User: What surface does this 69-residue minibinder cover on its target, an archaeal pyruvate synthase or possibly one domain of it?

Target: MIEIRLHARAGQGMVTGAELIALAANYEGKSSQAFPFFGSEKRGPPVEAYARIADKPIMIHEEISEPDYVIVGDASILDSVDVCAGLKEDGIVIINSDKKPGELGLKAKRVFTVDATEVALKHFKKLILNTVMLGAFCKVTGVVKLESVKRAIKEKLGEKFSEKIIEANINAIQEIYDTMEVEKVKV

Starting binder: MKRFEELSPDDQEVVRRAIRAGRYFLESGPAEDPDEPPPVILYAPAEKDGELRTVYVSLTPVVSPEDLL

In silico complex, binder last:
């Protein structure tokens, strides 16, 4: 079973990144689960989301405490959030930052950075940053294929956003995937 | 399995409360048809009259939980 934690900014509603990973896994013949952070009923939208991927049906309904992968859409949260909390020893952090991994002071052994904000500005000004981070996730981990993520974006978001916006986001994830220099962890 | 609009008003409100609280799971299996997205099951644990129970809702992948609010 693969367990993923996503850190998302408040005000974006439900974190679509987890749902897109989950749908991409289903297109690859796998079972999936996506859910938000369990918070107080009096709190605003969740700031964290989670995904599980397995070859067999997922029978558990509990929080993820020891993720294999962490995706961070905005490095500004590092001042208040320990994004490495519970991360497995060989776990990976993928973070949207213009800094080098060593400049972030993270305790994780395996940290990858990508300037997804710069890529997004290049393709369009209005961006779904958590969606474009999935290009880096595909490249670094190979957990899901890039083409499955593109298909998931079209299916889930294609009726909510203009075709031009969807195409721009797909082109941005392709650019990240093509230009990011990393050794793949696993397929 | 019921779609959201097929639920009783009481069960719809249970689902909405779970969505507002971030206390739900979206679950799906392998796509059966390579040309169609798989159905999604929203699992909402709830308490009614001191008893624990779960409401299950069938969704399409285009429907996000916040769309039901």

Expert: It covers an exposed strand, target Ser31 to Pro36, along with the His61 loop and helical patches around Asn26 and Lys156. The binder's first strand pairs with that target strand, while its loops reach the helices. All structures and binding outcomes here are computed predictions, with nothing measured experimentally.

User: The first variant combines S28K and D35P. Binder Ser28, on the first strand, hydrogen-bonds to target Asn26 and pairs backbones with Ser32; binder loop residue Asp35 grazes target Arg151. True or false: the variant binds less well than the start.

Expert: True, it is predicted to bind far less well, and the start remains the working design. No reliable bound arrangement emerges. Lysine may be too long for serine's place, though the proline could also be responsible.

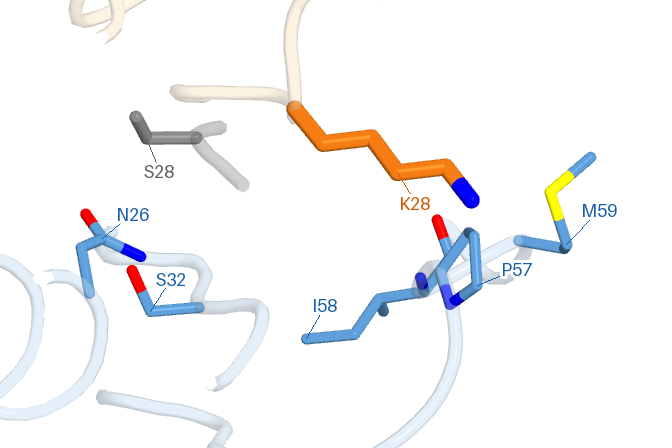
S28K overlaid on the starting pose, with the old side chain gray, the new one orange, and target residues including Asn26, Ser32 and Pro57 blue. These views use one predicted model apiece and draw its polar contacts as dashes; the description keeps to bonds found in a majority of the models.

User: Binder Glu27 hydrogen-bonds to target Gln33 and His61, while binder Glu66, in a loop, has no lasting contact. How would you characterise the impact of E27R with E66L on the bound state?

Expert: The modelled bound state is greatly destabilised, so both edits are dropped. The binder cannot be placed with confidence. A long, positive arginine plausibly fits poorly where glutamate accepted hydrogen bonds, but its effect is not isolated.

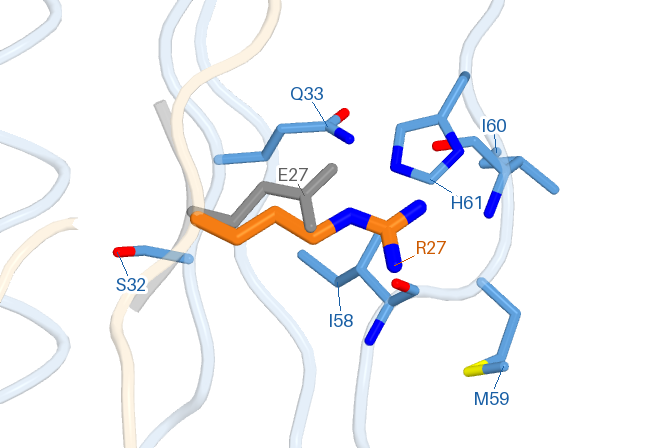
E27R overlaid on the starting pose, near target Gln33, Ile58 and His61.

User: Binder Leu26 rests against target Glu19 and Ala34, pairing backbones with the latter. Binder loop residue Val62 brushes target Glu155, Lys156 and Lys160. Do L26D and V62M make the association less stable?

Expert: Yes, the predicted association is far less stable, and neither edit stays. There is no dependable pose to inspect, but aspartate would bring negative charge near target Glu19, suggesting repulsion. The methionine may contribute too.

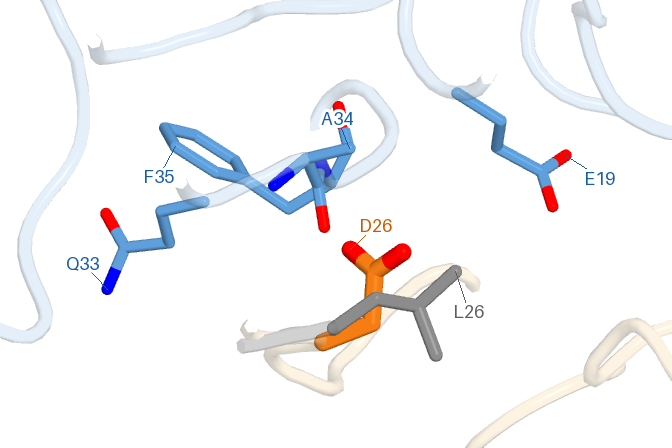
L26D overlaid on the starting pose, near target Glu19 and Ala34.

User: Binder Tyr24 lies against target Pro36, and binder Asp67, in a loop, forms a salt bridge with target Lys160. What is the expected outcome of Y24N with D67K?

Expert: Probably greatly diminished binding, so the working design stands. The binder's placement becomes uncertain. Either edit could explain it: one removes an aromatic ring from the proline, and the other replaces an attractive charge pair with two lysines.

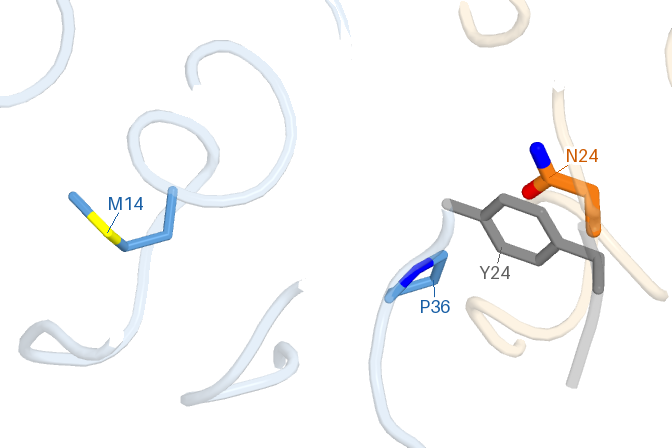
Y24N with target Met14 and Pro36.

User: In the loops flanking the first strand, binder Arg23 touches target Phe38, and binder Pro30 touches target Gly29 and Lys30. What's the verdict on R23Y with P30F?

Expert: Unfavorable: much weaker predicted binding, and both are discarded. No convincing complex forms in the prediction. Proline restricts the backbone, so replacing it may loosen the loop, although the tyrosine's share is unknown.

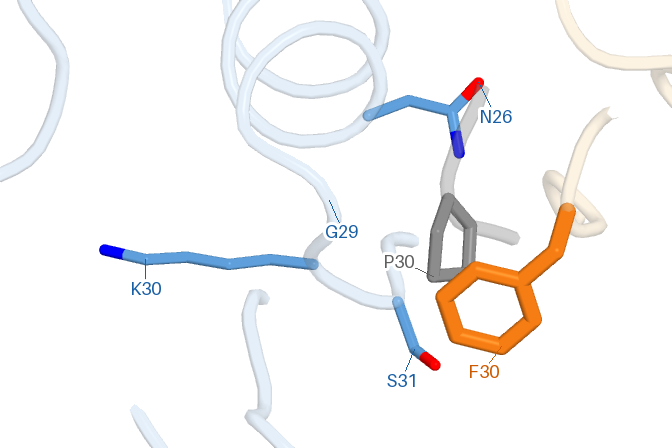
P30F with target Asn26, Gly29, Lys30 and Ser31.

User: Binder Phe25 nestles among target Gln33, Phe35, Phe38, His61 and Glu62. Binder Pro34, in a loop, hydrogen-bonds through its backbone to target Arg151. True or false: with F25Y and P34A, the binder no longer binds as well.

Expert: True, predicted binding is weaker, so neither is kept. Binder Tyr25 hydrogen-bonds to the backbones of target His61 and Glu62 but no longer packs against Phe38 or Glu62. Binder Ala34 retains the backbone bond. Binder Pro38 gains contact with target Tyr27, while binder Pro37 leaves target Glu155. The new hydrogen bonds may not repay the cost of burying a hydroxyl, or alanine may slacken the loop.

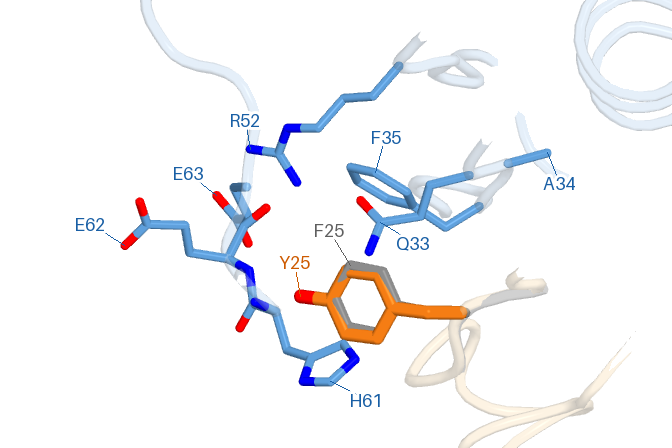
F25Y among target Gln33, Phe35, His61 and Glu62.

User: Binder Gly29, just past the first strand, makes a backbone hydrogen bond to target Asn26. How does G29Q affect the bound state?

Expert: The computed bound state is stabilised, and this variant becomes the working design. Binder Gln29 hydrogen-bonds to target Ser31 instead. Binder Ser28 adds a bond to target Ser32, and binder Pro38 meets target Tyr27. Meanwhile binder Ala31 lets go of target Asn26 and Tyr27, and binder Pro37 of target Glu155. Extra polar bonding along the target strand seems to outweigh those losses.

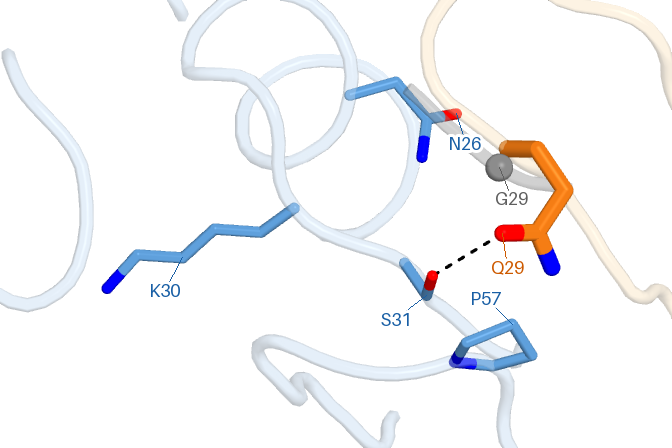
G29Q with target Asn26, Ser31 and Pro57.

User: Binder Pro30 still sits against target Gly29 and Lys30. Does P30Y alone make the association less stable?

Expert: Yes, far less stable in the prediction, so proline stays. The tyrosine touches only target Gly29. Binder Leu26 also loses its packing against target Ala34, binder Ser28 its added bond to target Ser32, and binder Pro34 its bond to target Arg151. Such scattered losses suggest that proline organises both strand and loop.

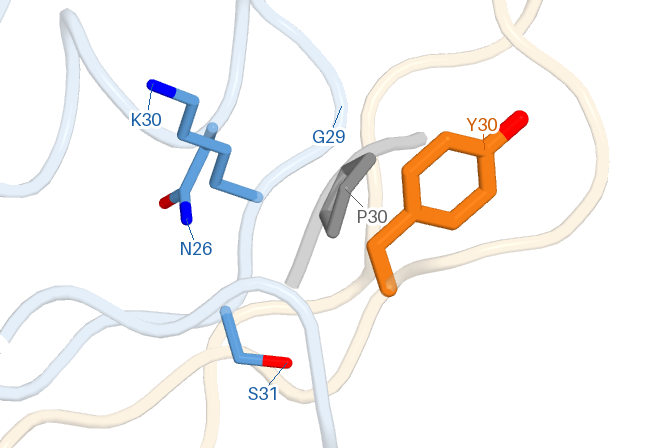
P30Y with target Asn26, Gly29, Lys30 and Ser31.

User: On the binder's second strand, Tyr43 leans on target His61, while Pro45 makes no consistent contact. What outcome is expected from Y43F with P45V?

Expert: Probably improved binding, and both join the working design. Binder Phe43 keeps the histidine contact, Val45 has no regular target partner, and binder Gln29 now reaches target Pro57. The hydroxyl appears dispensable, and valine generally suits strands better than proline, but neither edit can be credited alone.

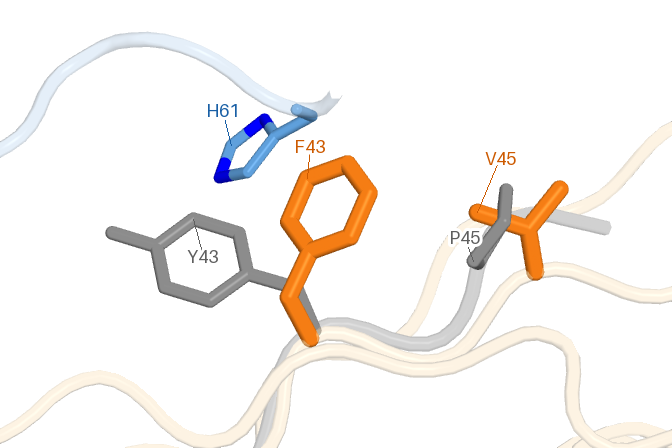
Y43F and P45V with target His61.

User: Binder Leu26 still touches target Glu19 and pairs backbones with Ala34. What's the verdict on L26P?

Expert: Unfavorable: predicted binding is far weaker, and leucine stays. No trustworthy pose remains. Proline lacks a backbone amide hydrogen and distorts strands, so it probably breaks the pairing with target Ala34.

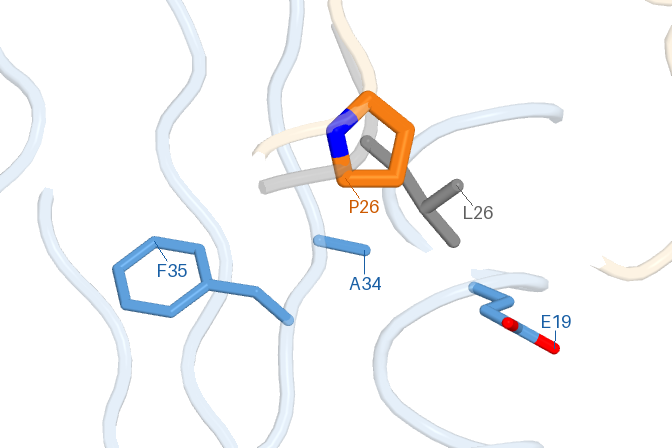
L26P with target Glu19, Ala34 and Phe35.

User: Binder Phe25 contacts target Gln33, Phe35, His61 and Glu62, and binder Ser28 bonds to target Asn26 and Ser32. True or false: F25L with S28N binds less well than the working design.

Expert: True, by a wide predicted margin, so both are set aside. The binder finds no well-defined position. Leucine may underfill the ring's site, or asparagine may crowd the paired strands, as lysine might have.

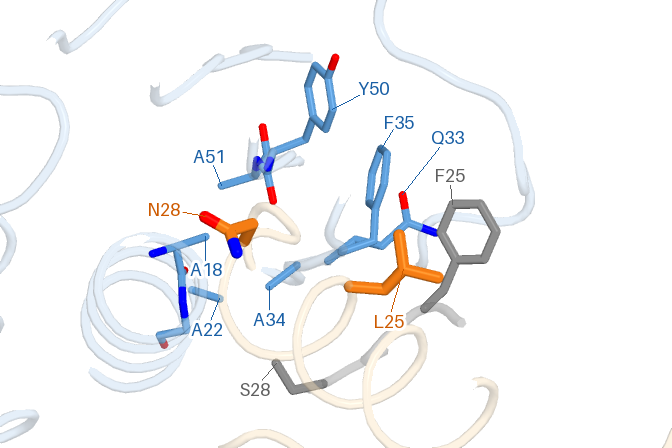
The F25L and S28N variant overlaid on the working design's pose, with target residues including Glu19, Gln33 and Phe35.

User: Binder Leu26 meets target Glu19 and Ala34, while binder Glu27 now touches and hydrogen-bonds to target His61. How would you characterise the impact of L26N with E27Q?

Expert: The modelled bound state is about as stable as before, and the working design is unchanged. Binder Asn26 keeps its packing and backbone bond with target Ala34. Binder Gln27 hydrogen-bonds to target Gln33, His61 and the backbone of Ile58. Position 26 apparently need not be hydrophobic, though the two edits could offset each other.

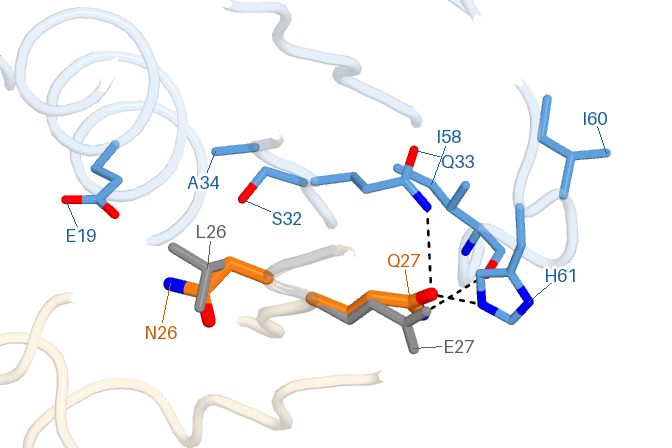
L26N and E27Q with target Glu19, Gln33, Ala34, Ile58 and His61.

User: Binder Glu27 thus keeps its bond to target His61, and binder Glu66 still lacks a steady partner. Do E27D and E66D make the association less stable?

Expert: No, the predicted association becomes more stable, and both are carried forward. Binder Asp27 hydrogen-bonds to target Gln33 as well as His61, although binder Leu26 loses packing against target Ala34 and binder Ser28 its bonds to target Asn26. The shorter acid may hold both partners with less flexibility than glutamine does, but a contribution from E66D cannot be excluded.

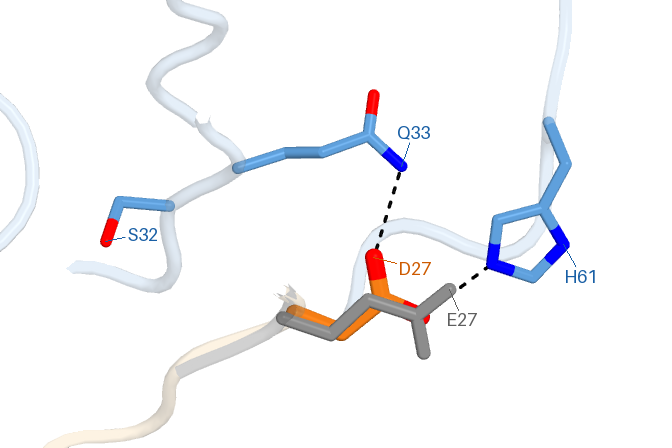
E27D with target Ser32, Gln33 and His61.

User: Binder Tyr24 covers target Pro36, and binder Phe43 touches target His61. What is the expected outcome of Y24F with F43L?

Expert: Probably unchanged binding, so neither is adopted. Both contacts persist, and binder Leu26 regains packing against target Ala34. Nonpolar surface seems sufficient at both positions.

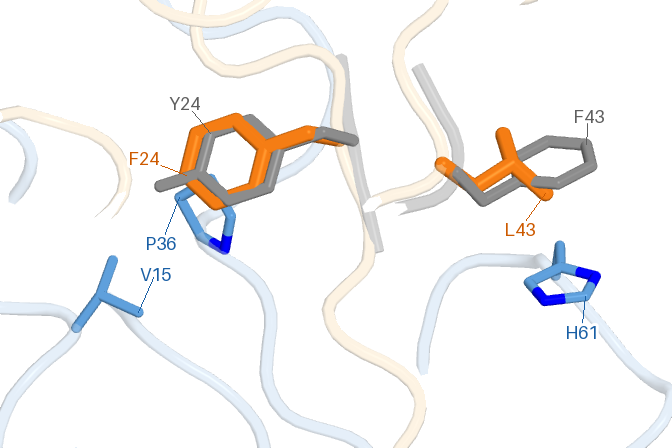
Y24F and F43L with target Val15, Pro36 and His61.

User: Binder Leu26 lies against target Glu19 and bonds to Ala34; binder Pro30 meets target Gly29 and Lys30. What's the verdict on L26E with P30A?

Expert: Unfavorable: far weaker computed binding, and neither is retained. The prediction settles on no clear complex. Both edits are suspect, since an acid again approaches target Glu19 and the loop again loses its proline.

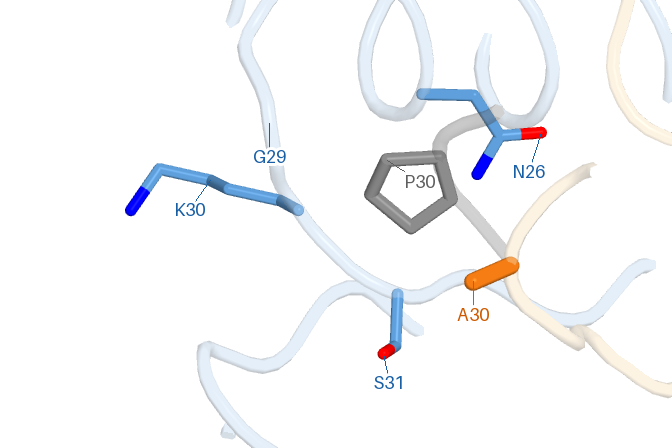
P30A overlaid on the working design's pose, near target Gly29 and Lys30.

User: Which design is best overall?

Expert: The one carrying E27D, G29Q, Y43F, P45V and E66D, which is predicted to bind far better than the start.

Final binder: MKRFEELSPDDQEVVRRAIRAGRYFLDSQPAEDPDEPPPVILFAVAEKDGELRTVYVSLTPVVSPDDLL

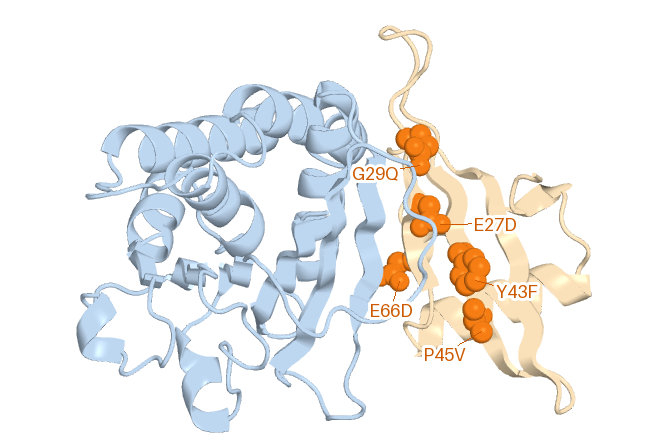
The whole final complex, with the target pale blue, the binder pale orange and side chains differing from the start as orange spheres.

User: What does this target want from a binder?

Expert: The predictions favor a strand whose positions 26 and 28 pair backbones with target Ala34 and Ser32. Along the binder, they favor an aromatic ring at 24 against target Pro36, phenylalanine at 25 beside target Phe35, an uncharged residue such as leucine or asparagine at 26, aspartate at 27 for target Gln33 and His61, and a small serine at 28. Glutamine at 29 reaches target Ser31, and proline at 30 appears to brace the loop.

Around that core, the favored design sets a nonpolar side chain at 43 against target His61. Binder Pro38 and Pro61 cover target Leu23, binder Ser64 bonds to target Lys156 and Lys160, and binder Asp67 pairs with the latter lysine.

The clearest predicted hazards are introducing proline at binder position 26 and replacing it at 30. Paired edits also argue, less directly, against acids at 26, positive charges at 27 or 67, larger residues at 28, losing the ring at 24, and replacing phenylalanine at 25.